Side-chain substitutions in a minibinder against a DUF1492 protein

The target is a DUF1492 domain-containing protein from Bacillota, and the sequence used here may be just one domain of it. The site is a long, mostly helical surface with an adjoining loop, where hydrophobic side chains lie among polar and charged ones.

Target sequence: MTAKEFLNQAYRLDQRIQSKIEQLNSLNTLATKATSTLSHMPKNPNKATSTMENTICKIIDLQHEINKDIDRLVDLKTEIVTAIKSVENKEYQTLLEKRYLCFETWEQIAVDMNYSLRWTHNLHGKALNDLSRNIN

The starting design is a helical minibinder of 81 residues: MDFIEIYKKFKRKLRRFIRRLVRIWRRFLRALKEIFRKFRSGGGEEEIARKFKKEFRKFKKEMKKEWKKLLKEYKKIKKKM

Structure prediction before any mutation:
Amino acid sequence: MTAKEFLNQAYRLDQRIQSKIEQLNSLNTLATKATSTLSHMPKNPNKATSTMENTICKIIDLQHEINKDIDRLVDLKTEIVTAIKSVENKEYQTLLEKRYLCFETWEQIAVDMNYSLRWTHNLHGKALNDLSRNIN
Amino acid sequence: MDFIEIYKKFKRKLRRFIRRLVRIWRRFLRALKEIFRKFRSGGGEEEIARKFKKEFRKFKKEMKKEWKKLLKEYKKIKKKM
Repeated sequence: MTAKEFLNQAYRLDQRIQSKIEQLNSLNTLATKATSTLSHMPKNPNKATSTMENTICKIIDLQHEINKDIDRLVDLKTEIVTAIKSVENKEYQTLLEKRYLCFETWEQIAVDMNYSLRWTHNLHGKALNDLSRNIN
Repeated sequence: MDFIEIYKKFKRKLRRFIRRLVRIWRRFLRALKEIFRKFRSGGGEEEIARKFKKEFRKFKKEMKKEWKKLLKEYKKIKKKM
């Protein structure tokens, strides 16, 4: 596993958690929309109640998935913090922290550190090379 | 590590949200099953429709309130990181 692949795991998991939060909202919206089309008595009340119960089960399952993903994200961020601390160059540390722990865009990192975007990417390459030597 | 406490707090809020949502949902389903039972027993159609609209309005309001709370807490988490 490359240093970049290792560091990106947290971002990908964070995006997955965000997607699952959006899925929770979609399931809740579906549940309330299904009941709002019941302004009259439903044609098959047993099917209607069964569908609603199935939706709540999906919501509960999704919440469990989110909890597991959050626990993994905490573990990954802890590992990433440890790896970044092994980098002696403070400039490299700061860039890696902003990118891989704070999830800042390259444009925001450049503004924060008062660098050009080009130099920010250059510095990123150097920081990754330094981190790779420390891991190996 | 400040992010550990932030995530721990959000997990507690998520657990609390799910508990409240399940309670709201179960209460609504129980009310709905009672309304359907009265309909099968020959209850007045107009009274049954009125009871359904009342329970549905209550359910929608409570569900919206709880979702707004959770999304607000999640946005706080994203902003702090």

All structures and outcomes here are computed, and none has been tested in the lab. Each round makes one substitution in the parent, meaning the best design so far, and is judged against it.

1. With tyrosine in place of Phe56, in the binder's second helix, predicted affinity is lower. Both rings lie against target Thr35 and Ser36, and the new hydroxyl adds a hydrogen bond to the backbone of target Thr32. Elsewhere, binder Met1 loses target Thr78. The new bond may not repay the cost of taking a hydroxyl out of water. Phenylalanine stays.

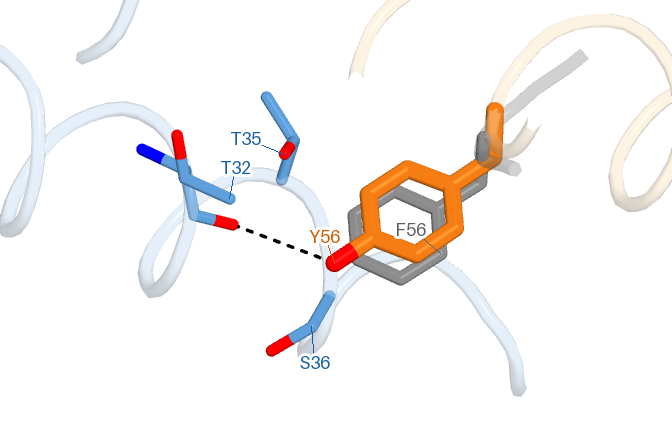
Tyrosine (orange) in place of Phe56 (gray), with target Thr32, Thr35 and Ser36 in blue. Each close-up shows one of several predicted models, with close polar atoms joined by dashes; the text follows the consensus of the predictions, so the two can differ.

2. Alanine in place of Phe3, near the start of the first helix, makes the modelled interaction much weaker. The parent's ring covers target Val74, Lys77 and Val81, whereas the variant cannot be placed reliably on the target. A methyl group is probably too small to fill this patch, and the substitution is dropped.

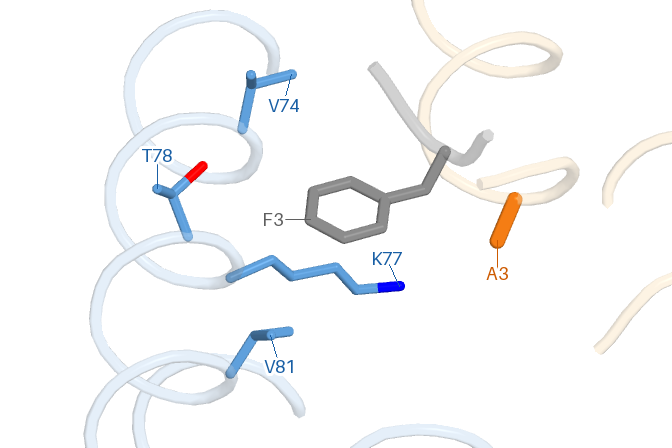
Alanine in place of Phe3, with target Val74, Lys77, Thr78 and Val81.

3. Glutamine in place of Met81, the binder's last residue, outperforms the parent in silico. Methionine only grazes target Lys77 and Cys102, while glutamine hydrogen-bonds to target Asp14 and rests against Phe103. An amide plausibly suits these charged surroundings better, even though binder Met1 loses its contacts with target Thr78 and Val81. This variant becomes the parent.

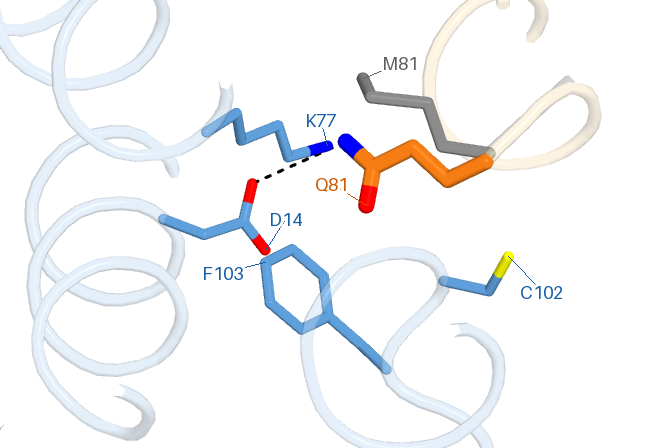
Glutamine in place of Met81, with target Asp14, Lys77, Cys102 and Phe103.

4. Alanine in place of Trp25, in the first helix, leaves predicted affinity about the same. Tryptophan touches target Ala31, Met52 and Ile56, and alanine keeps only Ile56, while binder Met1 regains target Val81. The large ring apparently contributes less than its footprint suggests. With no clear gain, the parent keeps tryptophan.

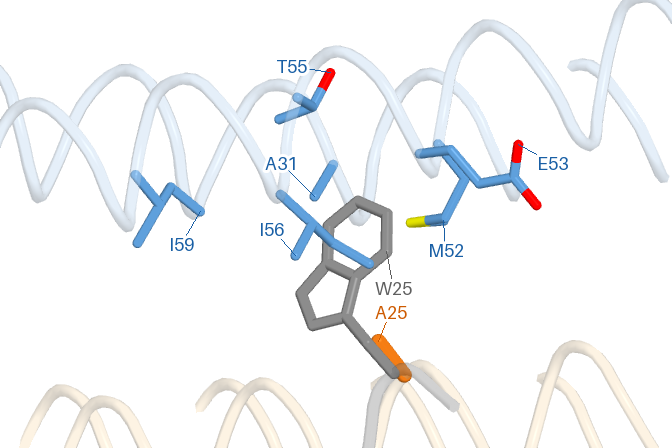
Alanine in place of Trp25, with target Ala31, Met52, Ile56 and their neighbors.

5. With leucine in place of Tyr7, also in the first helix, the modelled interaction gets much weaker. Tyrosine lies across target Ile70, Leu73 and Val74 and hydrogen-bonds to Lys77. Leucine retains only Leu73 and Val74. Binder Lys8 picks up target Val74, but binder Phe3 loses both Val74 and Val81, so the shorter side chain seems to unsettle nearby packing too. Tyrosine is retained.

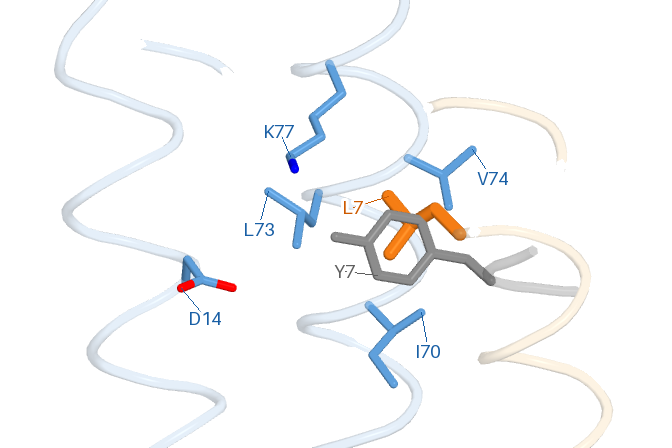
Leucine in place of Tyr7, with target Ile70, Leu73, Val74 and Lys77.

6. Isoleucine in place of Phe39, late in the first helix, performs about as well as the parent in silico. Either side chain meets Met41 in the target's loop, which suggests that this hydrophobic contact does not need an aromatic ring. The parent is unchanged.

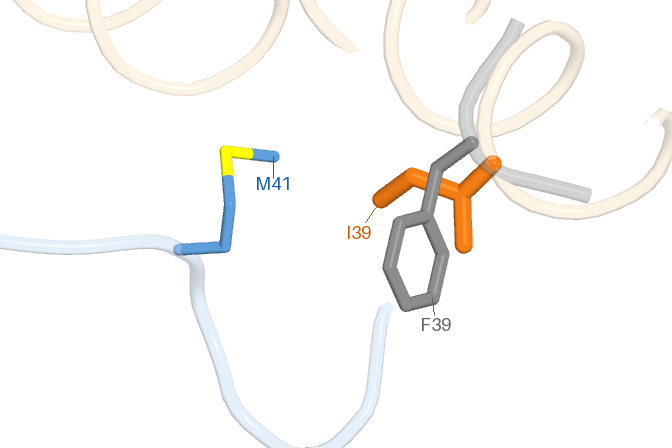
Isoleucine in place of Phe39, beside target Met41.

7. Glutamate in place of Phe36, a helical turn earlier, gives far lower predicted affinity. Phenylalanine sits against target Pro45, but glutamate finds no lasting partner. Binder Phe39 also loses target Met41, and binder Phe3 loses target Val74. A carboxylate likely prefers water to this nonpolar surface, and it is not carried forward.

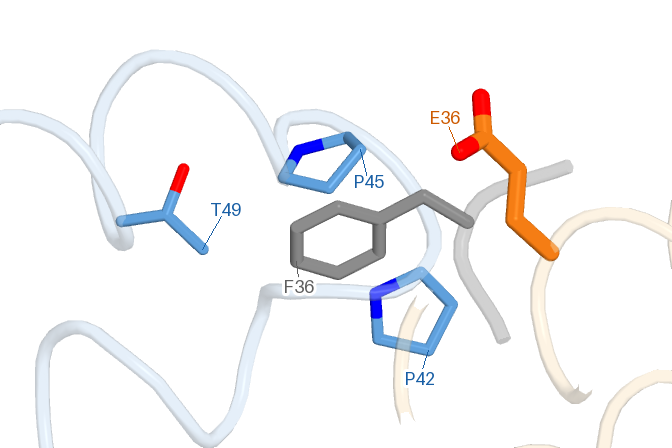
Glutamate in place of Phe36, with target Pro42, Pro45 and Thr49.

8. With serine in place of Trp67, in the loop between the binder's second and third helices, the modelled interaction gets stronger. Tryptophan contacts target Ile21, Leu24 and Asn25, with a hydrogen bond to the last, while serine merely brushes Asn25 and Asn28. Binder Ile18 now reaches target Leu24, and binder Met1 recovers target Thr78 and Val81, although binder Lys60, Tyr74 and Gln81 give up some packing. The local contacts do not explain the gain; perhaps removing bulk lets the helices settle better. The new parent carries both Ser67 and Gln81.

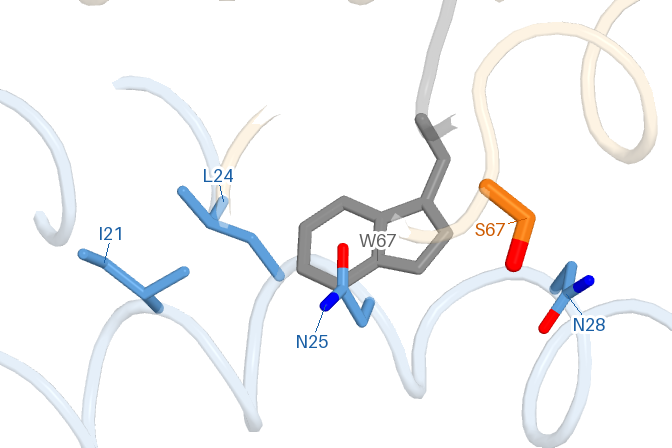
Serine in place of Trp67, with target Ile21, Leu24, Asn25 and Asn28.

9. Arginine in place of Phe36 underperforms in silico. In this parent, the ring touches target Met41, Pro42, Pro45 and Thr49. Arginine keeps Met41 and Pro45 and forms hydrogen bonds to target Asn46 and Thr49, but both it and binder Phe52 lose Pro42. Its long carbon chain may replace part of the ring's packing, which glutamate fails to do in round 7. Neither charged residue matches phenylalanine, which stays.

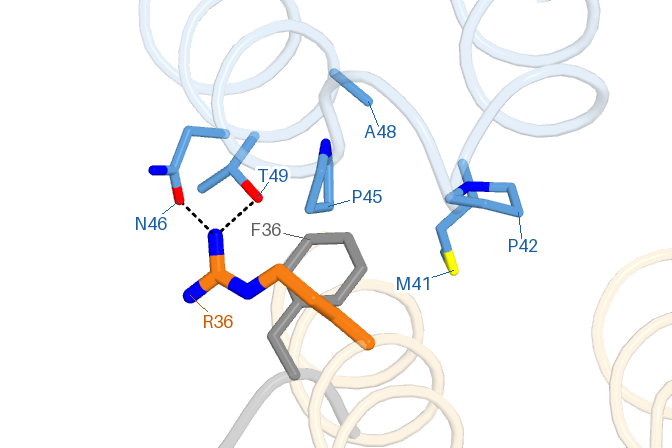
Arginine in place of Phe36, with target Met41, Pro42, Pro45, Asn46 and Thr49.

10. With glutamine in place of Lys11, in the first helix, predicted affinity is much lower. Lysine lies along target Ile70 and forms a salt bridge with Asp71. Glutamine still touches Ile70 and hydrogen-bonds to Asp71 and to the backbone of target Asn67. Since the position remains well connected, the missing positive charge is the likely cause. The parent keeps lysine.

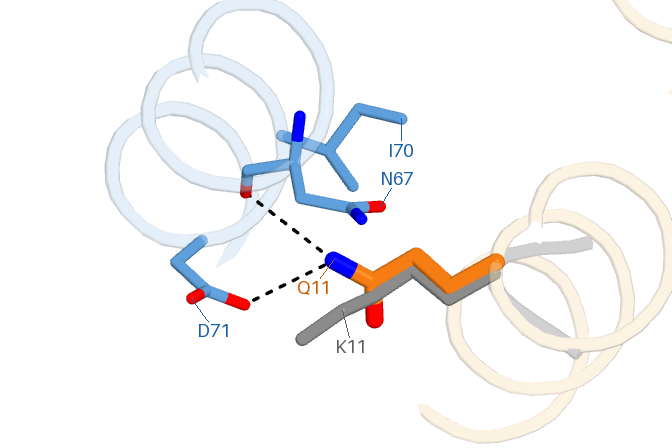
Glutamine in place of Lys11, with target Asn67, Ile70 and Asp71.

11. Phenylalanine in place of Trp25 leaves the modelled interaction essentially unchanged. The smaller ring reaches the same target residues as tryptophan does in this parent: Ala31, Met52, Thr55, Ile56 and Ile59. Together with round 4, this suggests that side-chain size matters little here. The substitution is not adopted.

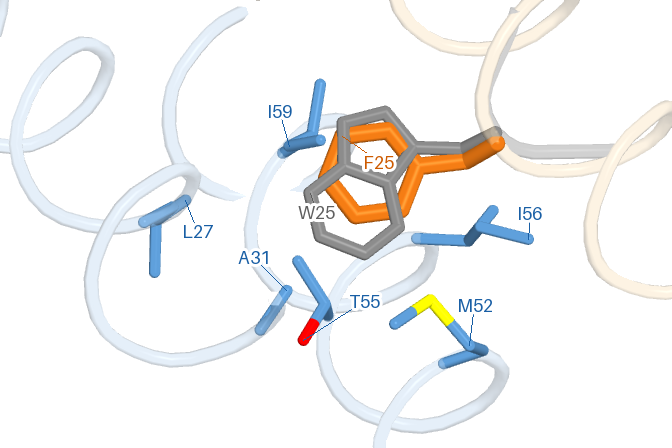
Phenylalanine in place of Trp25, with target Ala31, Met52, Thr55, Ile56 and Ile59.

12. Histidine in place of Ile77, in the binder's third helix, lowers predicted affinity. Neither residue is in sustained contact with the target, so direct contacts offer no explanation. The effect may pass through the binder's own packing, as its neighbor Lys78 loses a hydrogen bond to target Gln18, though that bond also goes in round 11 at no clear cost. Isoleucine remains.

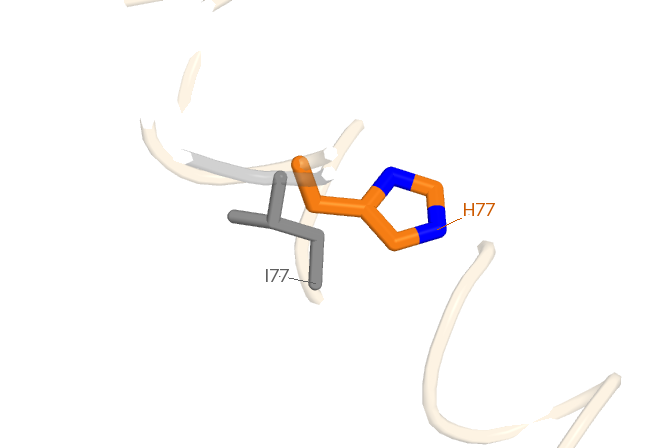
Histidine in place of Ile77, with no target residue near enough to be drawn.

13. With histidine in place of Tyr7, the design underperforms in silico. Histidine keeps target Ile70 and Val74 but loses Leu73, along with both the packing and the hydrogen bond to Lys77. Leucine also lacks that bond in round 5, so the position seems to favor a ring long enough to span the hydrophobic patch and offer a hydroxyl at its edge. Tyrosine stays.

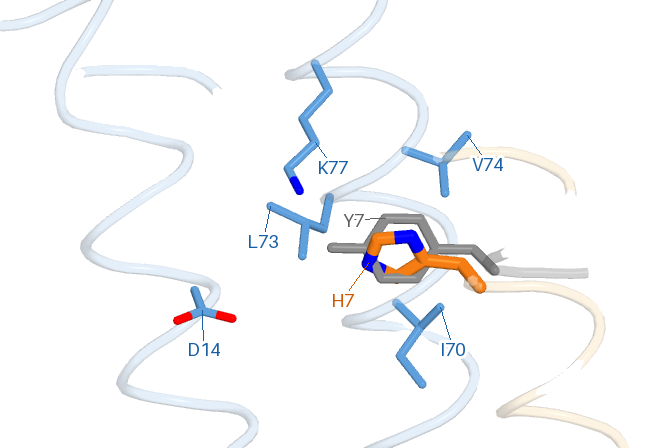
Histidine in place of Tyr7, with target Ile70, Leu73, Val74 and Lys77.

14. Leucine in place of Phe3 weakens the modelled interaction. Of target Val74, Lys77 and Val81, leucine reaches only the lysine, and binder Met1 comes away from target Thr78 and Val81. Leucine costs less than alanine does in round 2, but hydrophobic character alone appears insufficient without the ring's breadth. The parent stands.

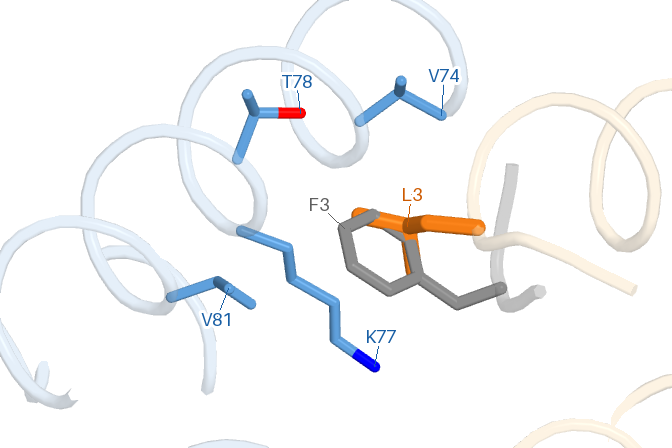
Leucine in place of Phe3, with target Val74, Lys77, Thr78 and Val81.

15. Leucine in place of Lys78, in the third helix, underperforms by a wide margin in silico. Lysine makes a salt bridge with target Asp14 and a hydrogen bond to Gln18. Leucine touches both but can bond with neither. The binder also shifts on the target, rearranging contacts at the start of its first helix. Leaving a nonpolar group against a carboxylate that has lost its partner probably drives the loss, and lysine is kept.

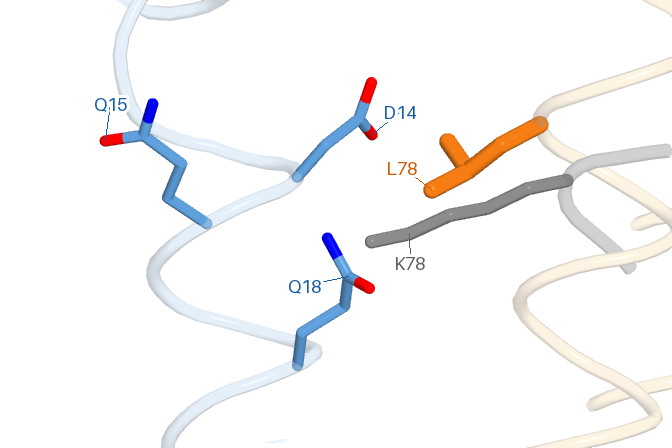
Leucine in place of Lys78, with target Asp14, Gln15 and Gln18.

16. With glutamate in place of Leu71, earlier in the third helix, predicted affinity hardly moves. Leucine contacts target Gln18, Ile21 and Glu22. Glutamate keeps Ile21 and brings its negative charge close to that of Glu22. The contacts look less favorable than the outcome, possibly because water screens the repulsion. Leucine remains in the parent.

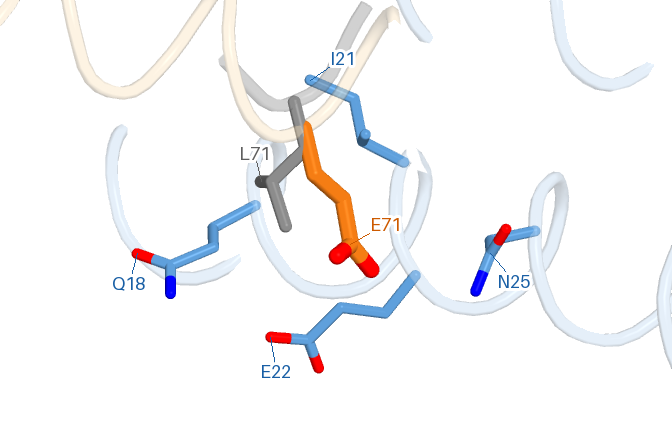
Glutamate in place of Leu71, with target Gln18, Ile21, Glu22 and Asn25.

17. Lysine in place of Leu14, in the first helix, makes the modelled interaction far weaker. Leucine rests on target Ile66, while the variant has no dependable bound arrangement from which to read contacts. A reasonable inference is that lysine would bury a charge against a hydrophobic surface. The substitution is discarded.

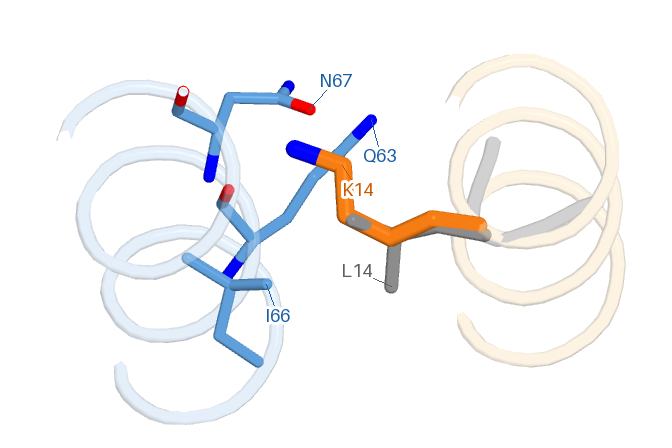
Lysine in place of Leu14, overlaid on the parent's pose, with target Gln63, Ile66 and Asn67.

18. With asparagine in place of Phe3, predicted affinity is far lower. As with alanine, the variant's position on the target is uncertain. A short polar amide is presumably a poor replacement for a ring lying across target Val74, Lys77 and Val81. Phenylalanine is retained.

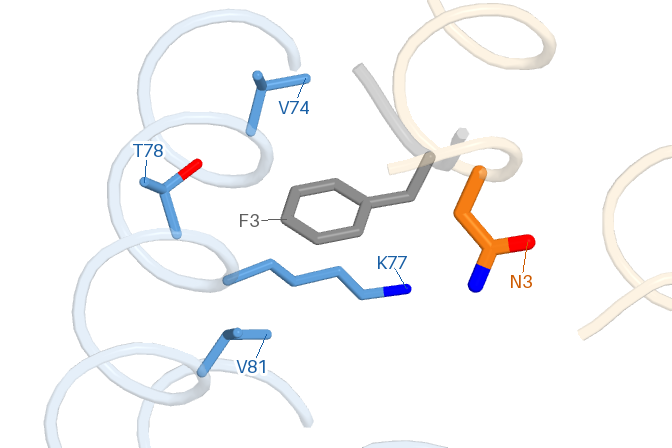
Asparagine in place of Phe3, with target Val74, Lys77, Thr78 and Val81.

19. Glutamate in place of Trp25 underperforms the parent in silico. It keeps target Met52 and Ile56 but loses Ala31, Thr55 and Ile59, and binder Leu21 also leaves target Ile59. Because alanine sheds contacts here without a clear penalty, the likelier problem is a negative charge on a largely hydrophobic patch. Tryptophan stays.

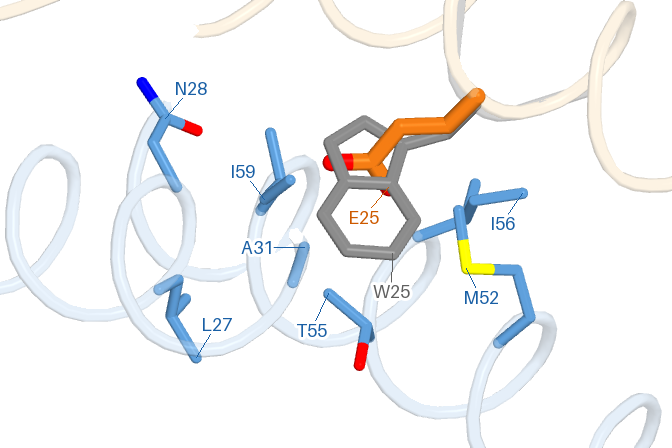
Glutamate in place of Trp25, with target Ala31, Met52, Thr55, Ile56 and Ile59.

The best design overall comes from round 8, with glutamine in place of Met81 and serine in place of Trp67. Its predicted affinity is much higher than the starting design's, and its interface is modelled with confidence. In this complex, binder Gln81 hydrogen-bonds to target Lys77, so its earlier partner, target Asp14, is apparently not the only option.

Final sequence: MDFIEIYKKFKRKLRRFIRRLVRIWRRFLRALKEIFRKFRSGGGEEEIARKFKKEFRKFKKEMKKESKKLLKEYKKIKKKQ

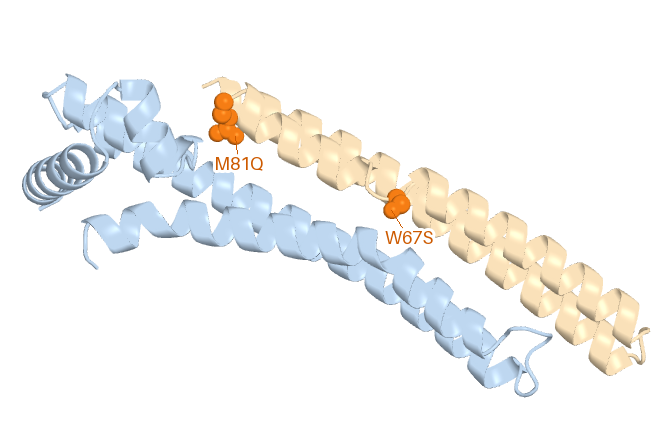
The final complex, with the target in pale blue, the binder in pale orange, and binder Ser67 and Gln81 as orange spheres.

For this target, the predictions favor a long binder helix with well-fitted hydrophobic side chains: Phe3 on target Val74 and Val81, Leu14 on target Ile66, and Phe36 on target Met41, Pro42 and Pro45. Binder position 7 does best with tyrosine, which both covers the patch around target Ile70 and bonds to target Lys77. The predictions also favor positive charge at binder positions 11 and 78, opposite target Asp71 and Asp14, along with a small polar residue at binder position 67 and an amide at 81.

There is more freedom elsewhere in the binder. Position 25 accepts nonpolar side chains from alanine to tryptophan, 39 accepts isoleucine, and 71 tolerates glutamate. The computed results argue against shrinking the rings at 3 and 7, placing charged residues at 14, 25 or 36, neutralizing Lys11 or Lys78, or putting histidine at 77. They also caution against choosing a side chain just for an extra hydrogen bond, since the new bonds at binder positions 11, 36 and 56 all come with lower predicted affinity.